Side-chain swaps in a minibinder against a Gordonia hemerythrin domain

The target is a hemerythrin domain-containing protein from Gordonia, and the sequence used here may be one domain of it. The site is a mostly helical surface where leucines and a tryptophan lie among charged and polar side chains. All structures and effects described here come from computational prediction, not from experiment.

Target sequence: MRSSGYSERQTARDLSAYGRDVGFIARDAEHHPENPWRTAVDLEATAHLQSDHRRLLRLLDGLDGPLPSGASAVEERRTRAVALLVAESRHQSVEEDAFWPIVRTALDCGGRLADRALADHVENRRLMRAVEDSEAGSAEFEEALCALSTALREHLVFELQEVWPQLWTAAPSQPLRDLLEHLER

Starting binder, 67 residues: MTLKLEDLENKSPLEQFELFFEIFEEFAEKFKNSGDEESYKEVSKEFKEFMKQLKEIFKEIRKEKRK

In silico complex, binder last:
Amino acid sequence: MRSSGYSERQTARDLSAYGRDVGFIARDAEHHPENPWRTAVDLEATAHLQSDHRRLLRLLDGLDGPLPSGASAVEERRTRAVALLVAESRHQSVEEDAFWPIVRTALDCGGRLADRALADHVENRRLMRAVEDSEAGSAEFEEALCALSTALREHLVFELQEVWPQLWTAAPSQPLRDLLEHLER
Amino acid sequence: MTLKLEDLENKSPLEQFELFFEIFEEFAEKFKNSGDEESYKEVSKEFKEFMKQLKEIFKEIRKEKRK
């Protein structure tokens, strides 16, 4: 059976095809300053990043529940924890490279929001290392994973509730298009 | 589309993201199907109004959680 995980290569191909379609729309927008597709581009870029958030929350939810009983359950939990670390590491890299700079310039309070978010990323990486450095099945592993889960959920809620609604009302279409093109690499 | 505080306040973060994803897909489809300037402007106005409602609802959720 093939692994069902969404690969980094498959994601890049999906974004590349999307980027070509968006590129056509953007070129047409330059001839029509009130381009009717501008908001659609922003929505699709937003949906891509929110899909990452959905995936992260699903991974976190999959780690909820009673402590594992038995070697098979311990190994499965280790595998899910590794999947979370990989997904979060990639997500943080994209956000730090492209998203938080956009937020800084697009919102009056953008500097404060981005500073809070980058501080969260640093703390979350510390917790991710604690999970990585501990032995699956140990109390130390479970304590680190619990702390990481709490911190990641709080950070994702911060983005959903405090960042994205403001960003969407500010309508920064070109910066979001640039983020989408960045993701194609 | 009208959204109320009670539609969101008892939802988990994942449920809130699922609702957002459904809504964003709906608007993305509306924009793709807007074939003229009037249709686009109507969808754009509806989207901006919805985002304002959502912003105010999350503001209220944050206030209630601080109590």

The binder presents two helices. On the first, Leu14 lies against the target's Leu57 and Arg58, and Phe17 against Gln50, His53, Leu57 and Leu160. On the second, Phe58 covers the target's Leu160, Gln161 and Pro165, while Met51 meets Trp168. Every swap is in the binder, and each variant is built on and compared with the reference, the best design so far.

(1) E18W/R62Y is expected to reduce affinity. In the reference, the binder's Glu18 forms salt bridges with the target's Arg54 and Arg58, and its Arg62 hydrogen-bonds to the Gln161 backbone beside Glu162. The variant cannot be placed reliably. Both aromatic replacements remove a charge that complements the nearby surface, which may explain the loss.

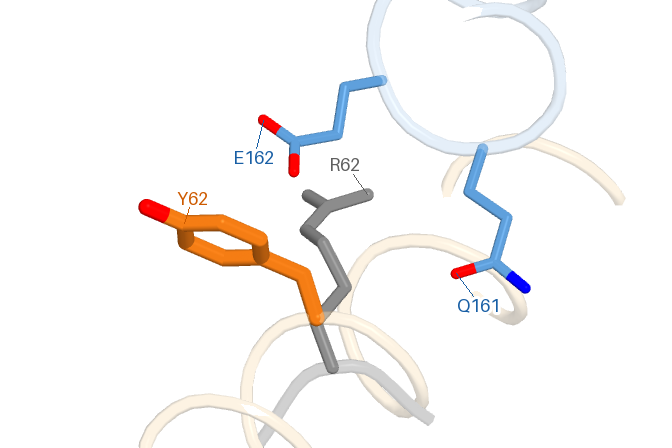
R62Y near the target's Gln161 and Glu162, overlaid on the earlier pose, with the old side chain gray, the new one orange and target residues blue. In every panel, a dashed line is a polar contact in that particular model; a bond that most other predictions lack is treated as absent in the text.

(2) F21K/F31I scores below the reference. The binder's Phe21 rests against the target's Arg54, whereas Phe31 has no consistent partner. No dependable binding arrangement emerges after the swaps. A lysine facing an arginine could be repelled, although its effect cannot be separated from that of Ile31.

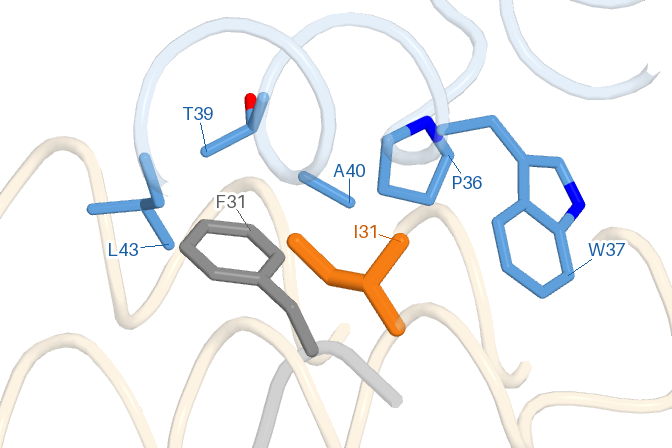
F31I, shown with the target's Pro36, Trp37, Thr39, Ala40 and Leu43.

(3) F17V/K52S is predicted to be harmful. Both swaps shorten contacting side chains: Phe17 spans the target surface from Gln50 to Leu160, and Lys52 reaches the target's Thr169. The new placement is uncertain, but valine is plausibly too small to fill the space the ring occupies.

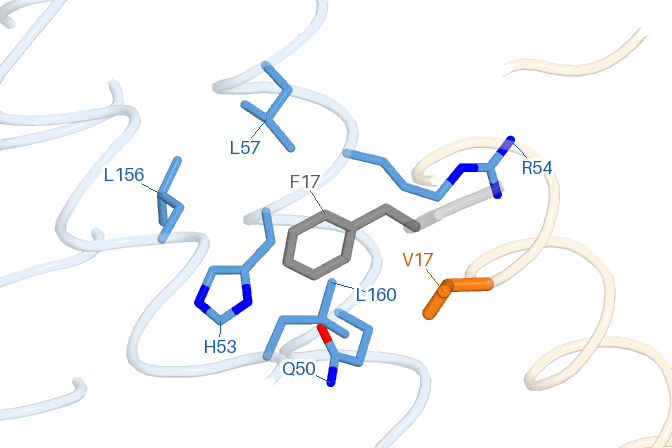
F17V overlaid on the earlier pose, among the target's Gln50, His53, Leu57 and Leu160.

(4) With Q16N/F17W/F47Y/F58L, predicted affinity falls. The swaps shorten Gln16, which hydrogen-bonds to the target's Gln161, enlarge the ring at 17 and remove the ring at 58. Phe47 has no regular contact to lose at this stage. The variant's position is unresolved, and any of these changes in fit could be responsible.

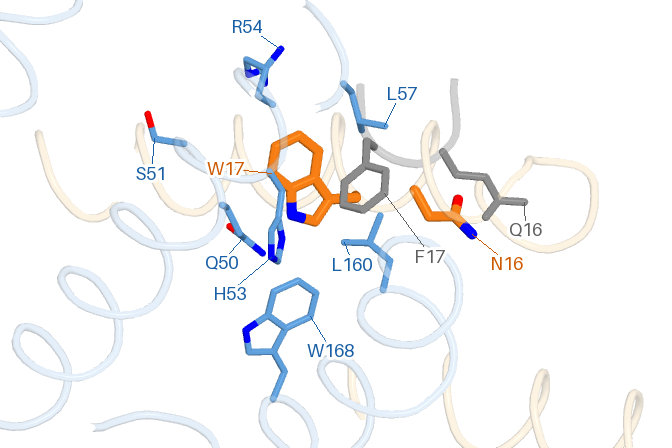
F17W and Q16N, with the target's Gln50, His53, Leu57, Leu160 and Trp168.

(5) F17Y/F24Q/K32R/K67Q is expected to enhance affinity greatly, and it becomes the reference. Tyr17 keeps the ring's contacts with the target's His53, Leu57 and Leu160, adds Leu156, and hydrogen-bonds to the backbone of that leucine. Where Phe24 simply leaned on the target's Trp168, Gln24 hydrogen-bonds to both Trp168 and Gln50 and reaches Leu180. Arg32 gains a salt bridge with the target's Glu184, while Gln67, in the binder's tail, makes no lasting contact. Adding polar bonds while retaining nonpolar contact probably suits this mixed surface, though no single swap can be given the credit.

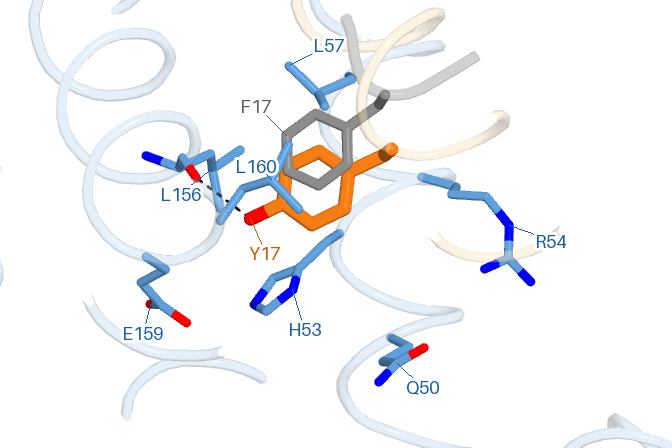
F17Y among the target's His53, Leu57, Leu156 and Leu160.

(6) F31E/S34A/F47I/K52L scores below the new reference. In that reference, the binder's Phe31 covers the target's Leu176, Arg177 and Leu180, and Phe47 lies against Trp168, Leu176 and Leu180. In the variant the binder moves: Glu31 leaves this patch, and Ile47 keeps only Trp168. Position 34 remains marginal, and Leu52 sits more firmly on the target's Thr169. That small gain apparently cannot offset taking two rings off a leucine-rich surface.

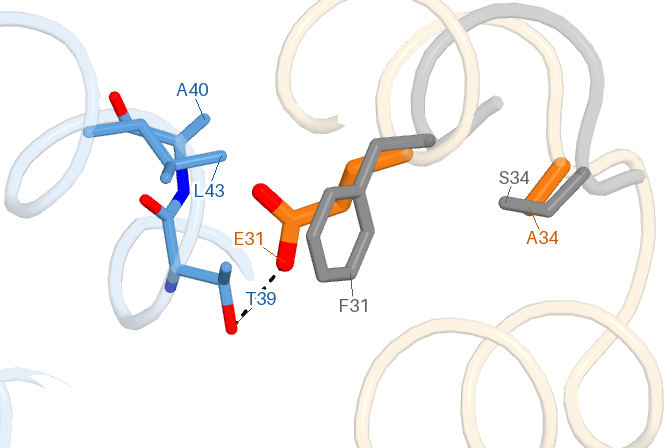
F31E and S34A near the target's Thr39, Ala40 and Leu43, with the old binder overlaid on the new pose.

(7) Q16M/K41H is predicted to weaken binding. Met16 contacts the target's Val157 but gives up the hydrogen bond from Gln16 to Gln161, and His41 loses the faint contact Lys41 made with the target's Ser173. The binder also repositions, drawing its Phe20 and Gln24 away from Trp168. The glutamine's amide may help hold the first helix in register.

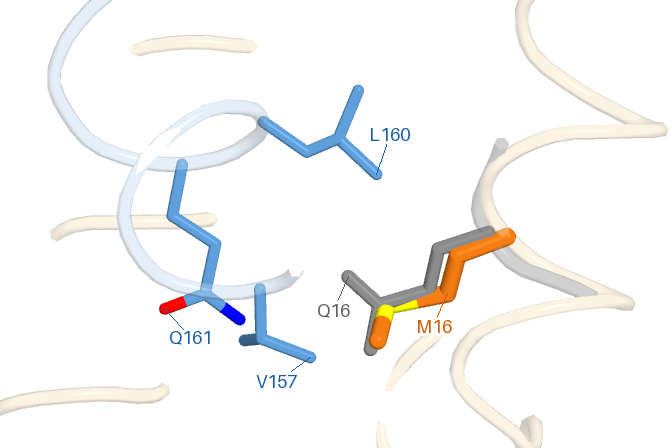
Q16M beside the target's Val157, Leu160 and Gln161, with the old binder overlaid on the new pose.

(8) M51F/F58Q scores far below the reference. Phe51 keeps the methionine's partners on the target, Pro165 and Trp168. Gln58, however, retains only Gln161, abandoning Leu160 and Pro165, and the displaced binder also loses contacts with Leu180. Position 58 is the likelier cause, since a polar amide is a poor substitute for a ring over leucine and proline.

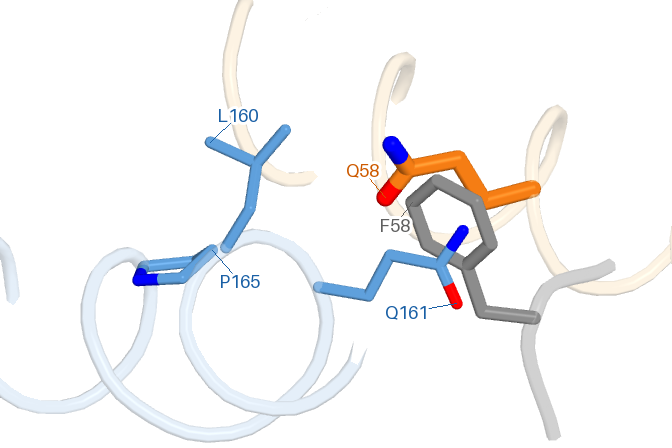
F58Q with the target's Leu160, Gln161 and Pro165.

(9) For L14M/F58M, a large reduction in affinity is expected. The swaps replace Leu14, which lies on the target's Arg54, Leu57 and Arg58, and the ring of Phe58. The variant has no trustworthy docking position. Because methionine is also hydrophobic, the result suggests that shape or rigidity matters at one or both sites.

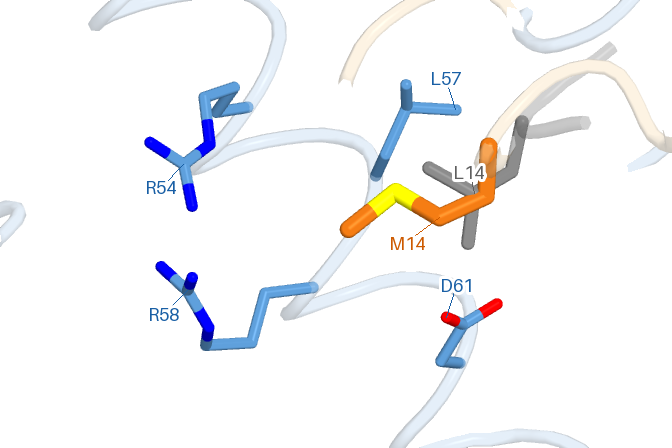
L14M beside the target's Arg54, Leu57, Arg58 and Asp61.

(10) E18L/F20M/F21Y/F31T is predicted to be very harmful. Position 18 only grazes the target before and after, and Tyr21 stays on the target's Arg54 as Phe21 did. Met20 keeps Leu160 and Trp168 but misses Trp164, while Thr31 leaves the patch around Leu180. As the binder shifts, its Gln24 and Ala28 also part from Leu180. The loss of rings at 20 and 31 offers the most direct explanation.

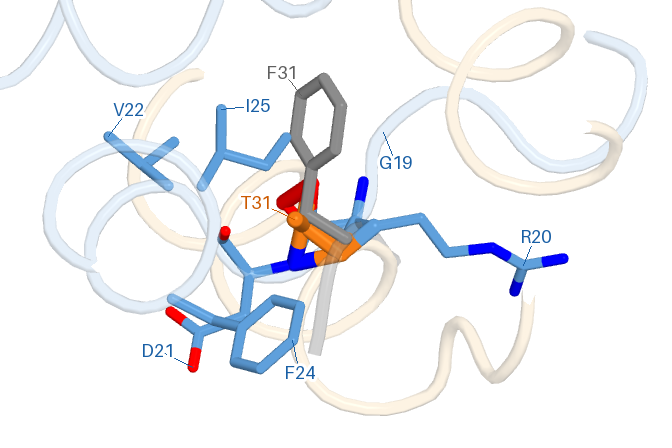
F31T near the target's Asp21, Val22 and Phe24, with the old binder overlaid on the new pose.

(11) E25L/A28P falls well below the reference. The binder's Glu25 only brushes the target's Glu184, but Ala28 fits closely against Leu180 and Glu184. In the altered pose, Pro28 meets the target's Ala40, Leu43 and Glu44 instead, Leu25 skims Ala47, and Gln24 loses its bond to Trp168. Proline lacks the backbone hydrogen that a helix needs, so it may distort this stretch.

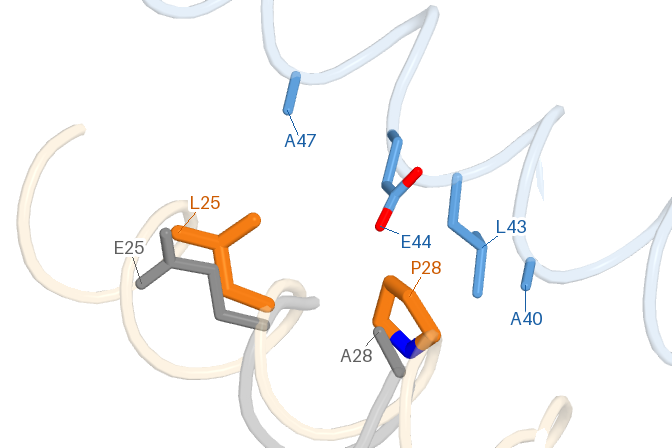
A28P and E25L with the target's Ala40, Leu43, Glu44 and Ala47, the old binder overlaid on the new pose.

(12) Y17I/F58M is expected to reduce affinity sharply. It removes the two rings that share the target's Leu160, along with the hydrogen bond from Tyr17 to the Leu156 backbone. No reliable complex is predicted. As in variants 3 and 9, aliphatic side chains seem unable to stand in for these rings, although neither position is tested alone.

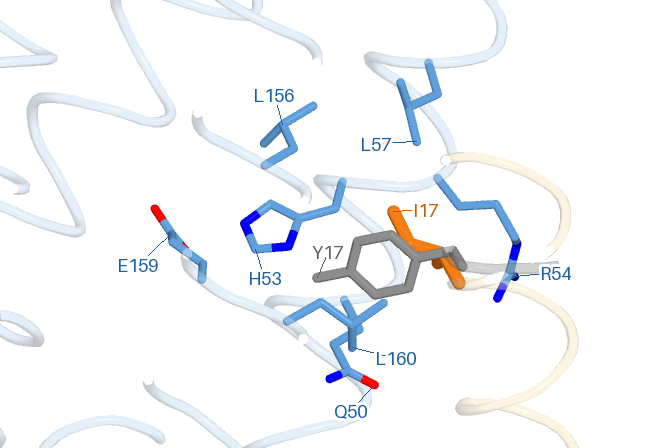
Y17I among the target's His53, Leu57, Leu156 and Leu160.

(13) F21H/Y40F is predicted to be helpful, and it takes over as the reference. His21 stays against the target's Arg54 and adds a hydrogen bond that phenylalanine cannot make. On the second helix, Phe40 keeps the target's Ser173 and exchanges the tyrosine's contact and hydrogen bond with Gln174 for contact with Arg177. Elsewhere, Tyr17 gains a bond to His53 and Phe20 reaches Gln50, while Gln24 lies less closely on Trp168. Either swap could supply the gain. The His53 bond alone is an unlikely explanation, since it also appears in several poorer variants.

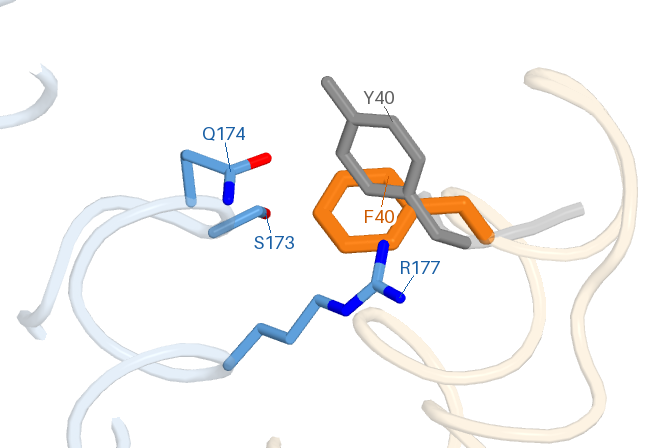
Y40F beside the target's Ser173, Gln174 and Arg177.

(14) Y17Q/E25N/F27M/R62K scores far below this reference. Gln17 still touches the target's His53, Arg54, Leu57 and Leu160, but loses Leu156 and both of the tyrosine's hydrogen bonds. Positions 25 and 27 have little contact before or after, and Lys62 preserves the salt bridge from Arg62 to the target's Glu162. The clearest local loss is therefore at 17, and it may underlie a shift that pulls Gln24 and Ala28 off Leu180.

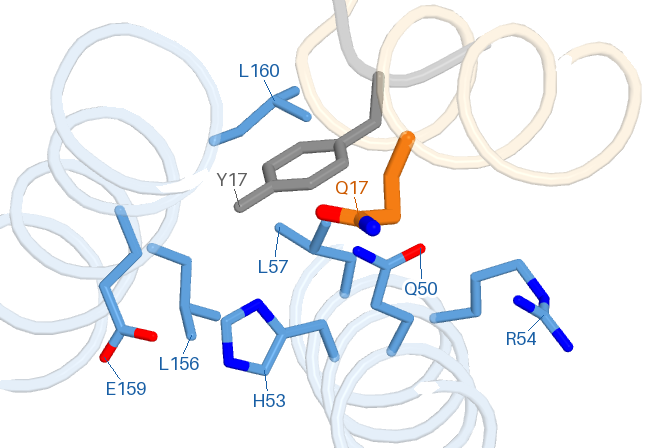
Y17Q among the target's His53, Arg54, Leu57, Leu156 and Leu160.

(15) F40Y/R62H is predicted to lower affinity substantially. His62 makes only glancing contact with the target's Glu162, and the salt bridge disappears. The binder moves, taking Tyr40 from the target's Ser173 and Arg177 to Pro36 and Trp37, with backbone hydrogen bonds nearby. Since tyrosine at 40 is tolerated in variant 5, the shorter, largely uncharged histidine at 62 is the stronger suspect.

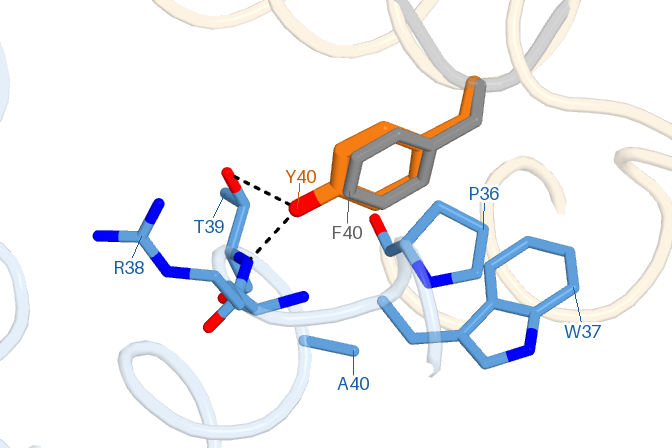
F40Y with the target's Pro36, Trp37, Arg38, Thr39 and Ala40, the old binder overlaid on the new pose.

The best design overall is variant 13, which carries F17Y/F21H/F24Q/K32R/Y40F/K67Q. It scores far above the starting binder, and its interface is predicted with confidence.

Final sequence: MTLKLEDLENKSPLEQYELFHEIQEEFAEKFRNSGDEESFKEVSKEFKEFMKQLKEIFKEIRKEKRQ

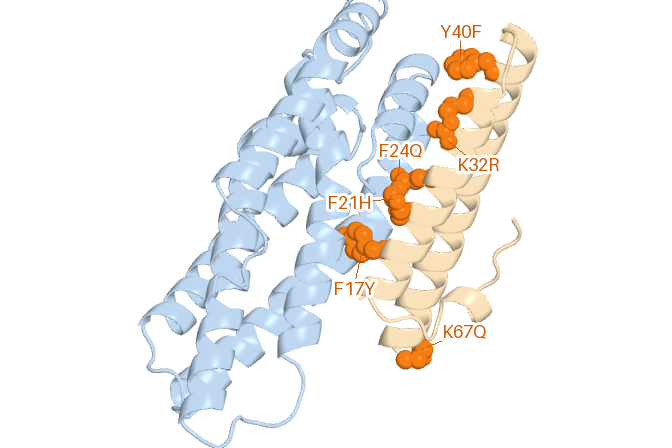
The final complex, with the target pale blue, the binder pale orange and side chains that differ from the start as orange spheres.

The predictions favor aromatic rings on the target's nonpolar patches, supported by well-placed polar groups. Binder position 17 is best served by tyrosine, which covers Leu57, Leu156 and Leu160 while bonding to His53 and the Leu156 backbone. Phenylalanine is favored at 20 and 58 around the target's Leu160, and at 31 and 47 around Leu180, with Leu14 and Met51 adding hydrophobic contact and a small, helix-compatible alanine at 28. Among the polar positions, the preferred binder residues are Gln16 for the target's Gln161, His21 for Arg54, Gln24 for Gln50 and Trp168, and a long positive side chain at 62 for Glu162. Phe40 suits the edge at Ser173 and Arg177.

Because the swaps come in groups, these preferences remain inferences. The predictions argue against replacing the rings at 17, 20, 31, 47 or 58 with aliphatic or polar non-aromatic side chains, and against tryptophan at 17, lysine at 21, proline at 28 or loss of the charge at 62. They favor a binder that holds the Leu160 and Leu180 patches at once.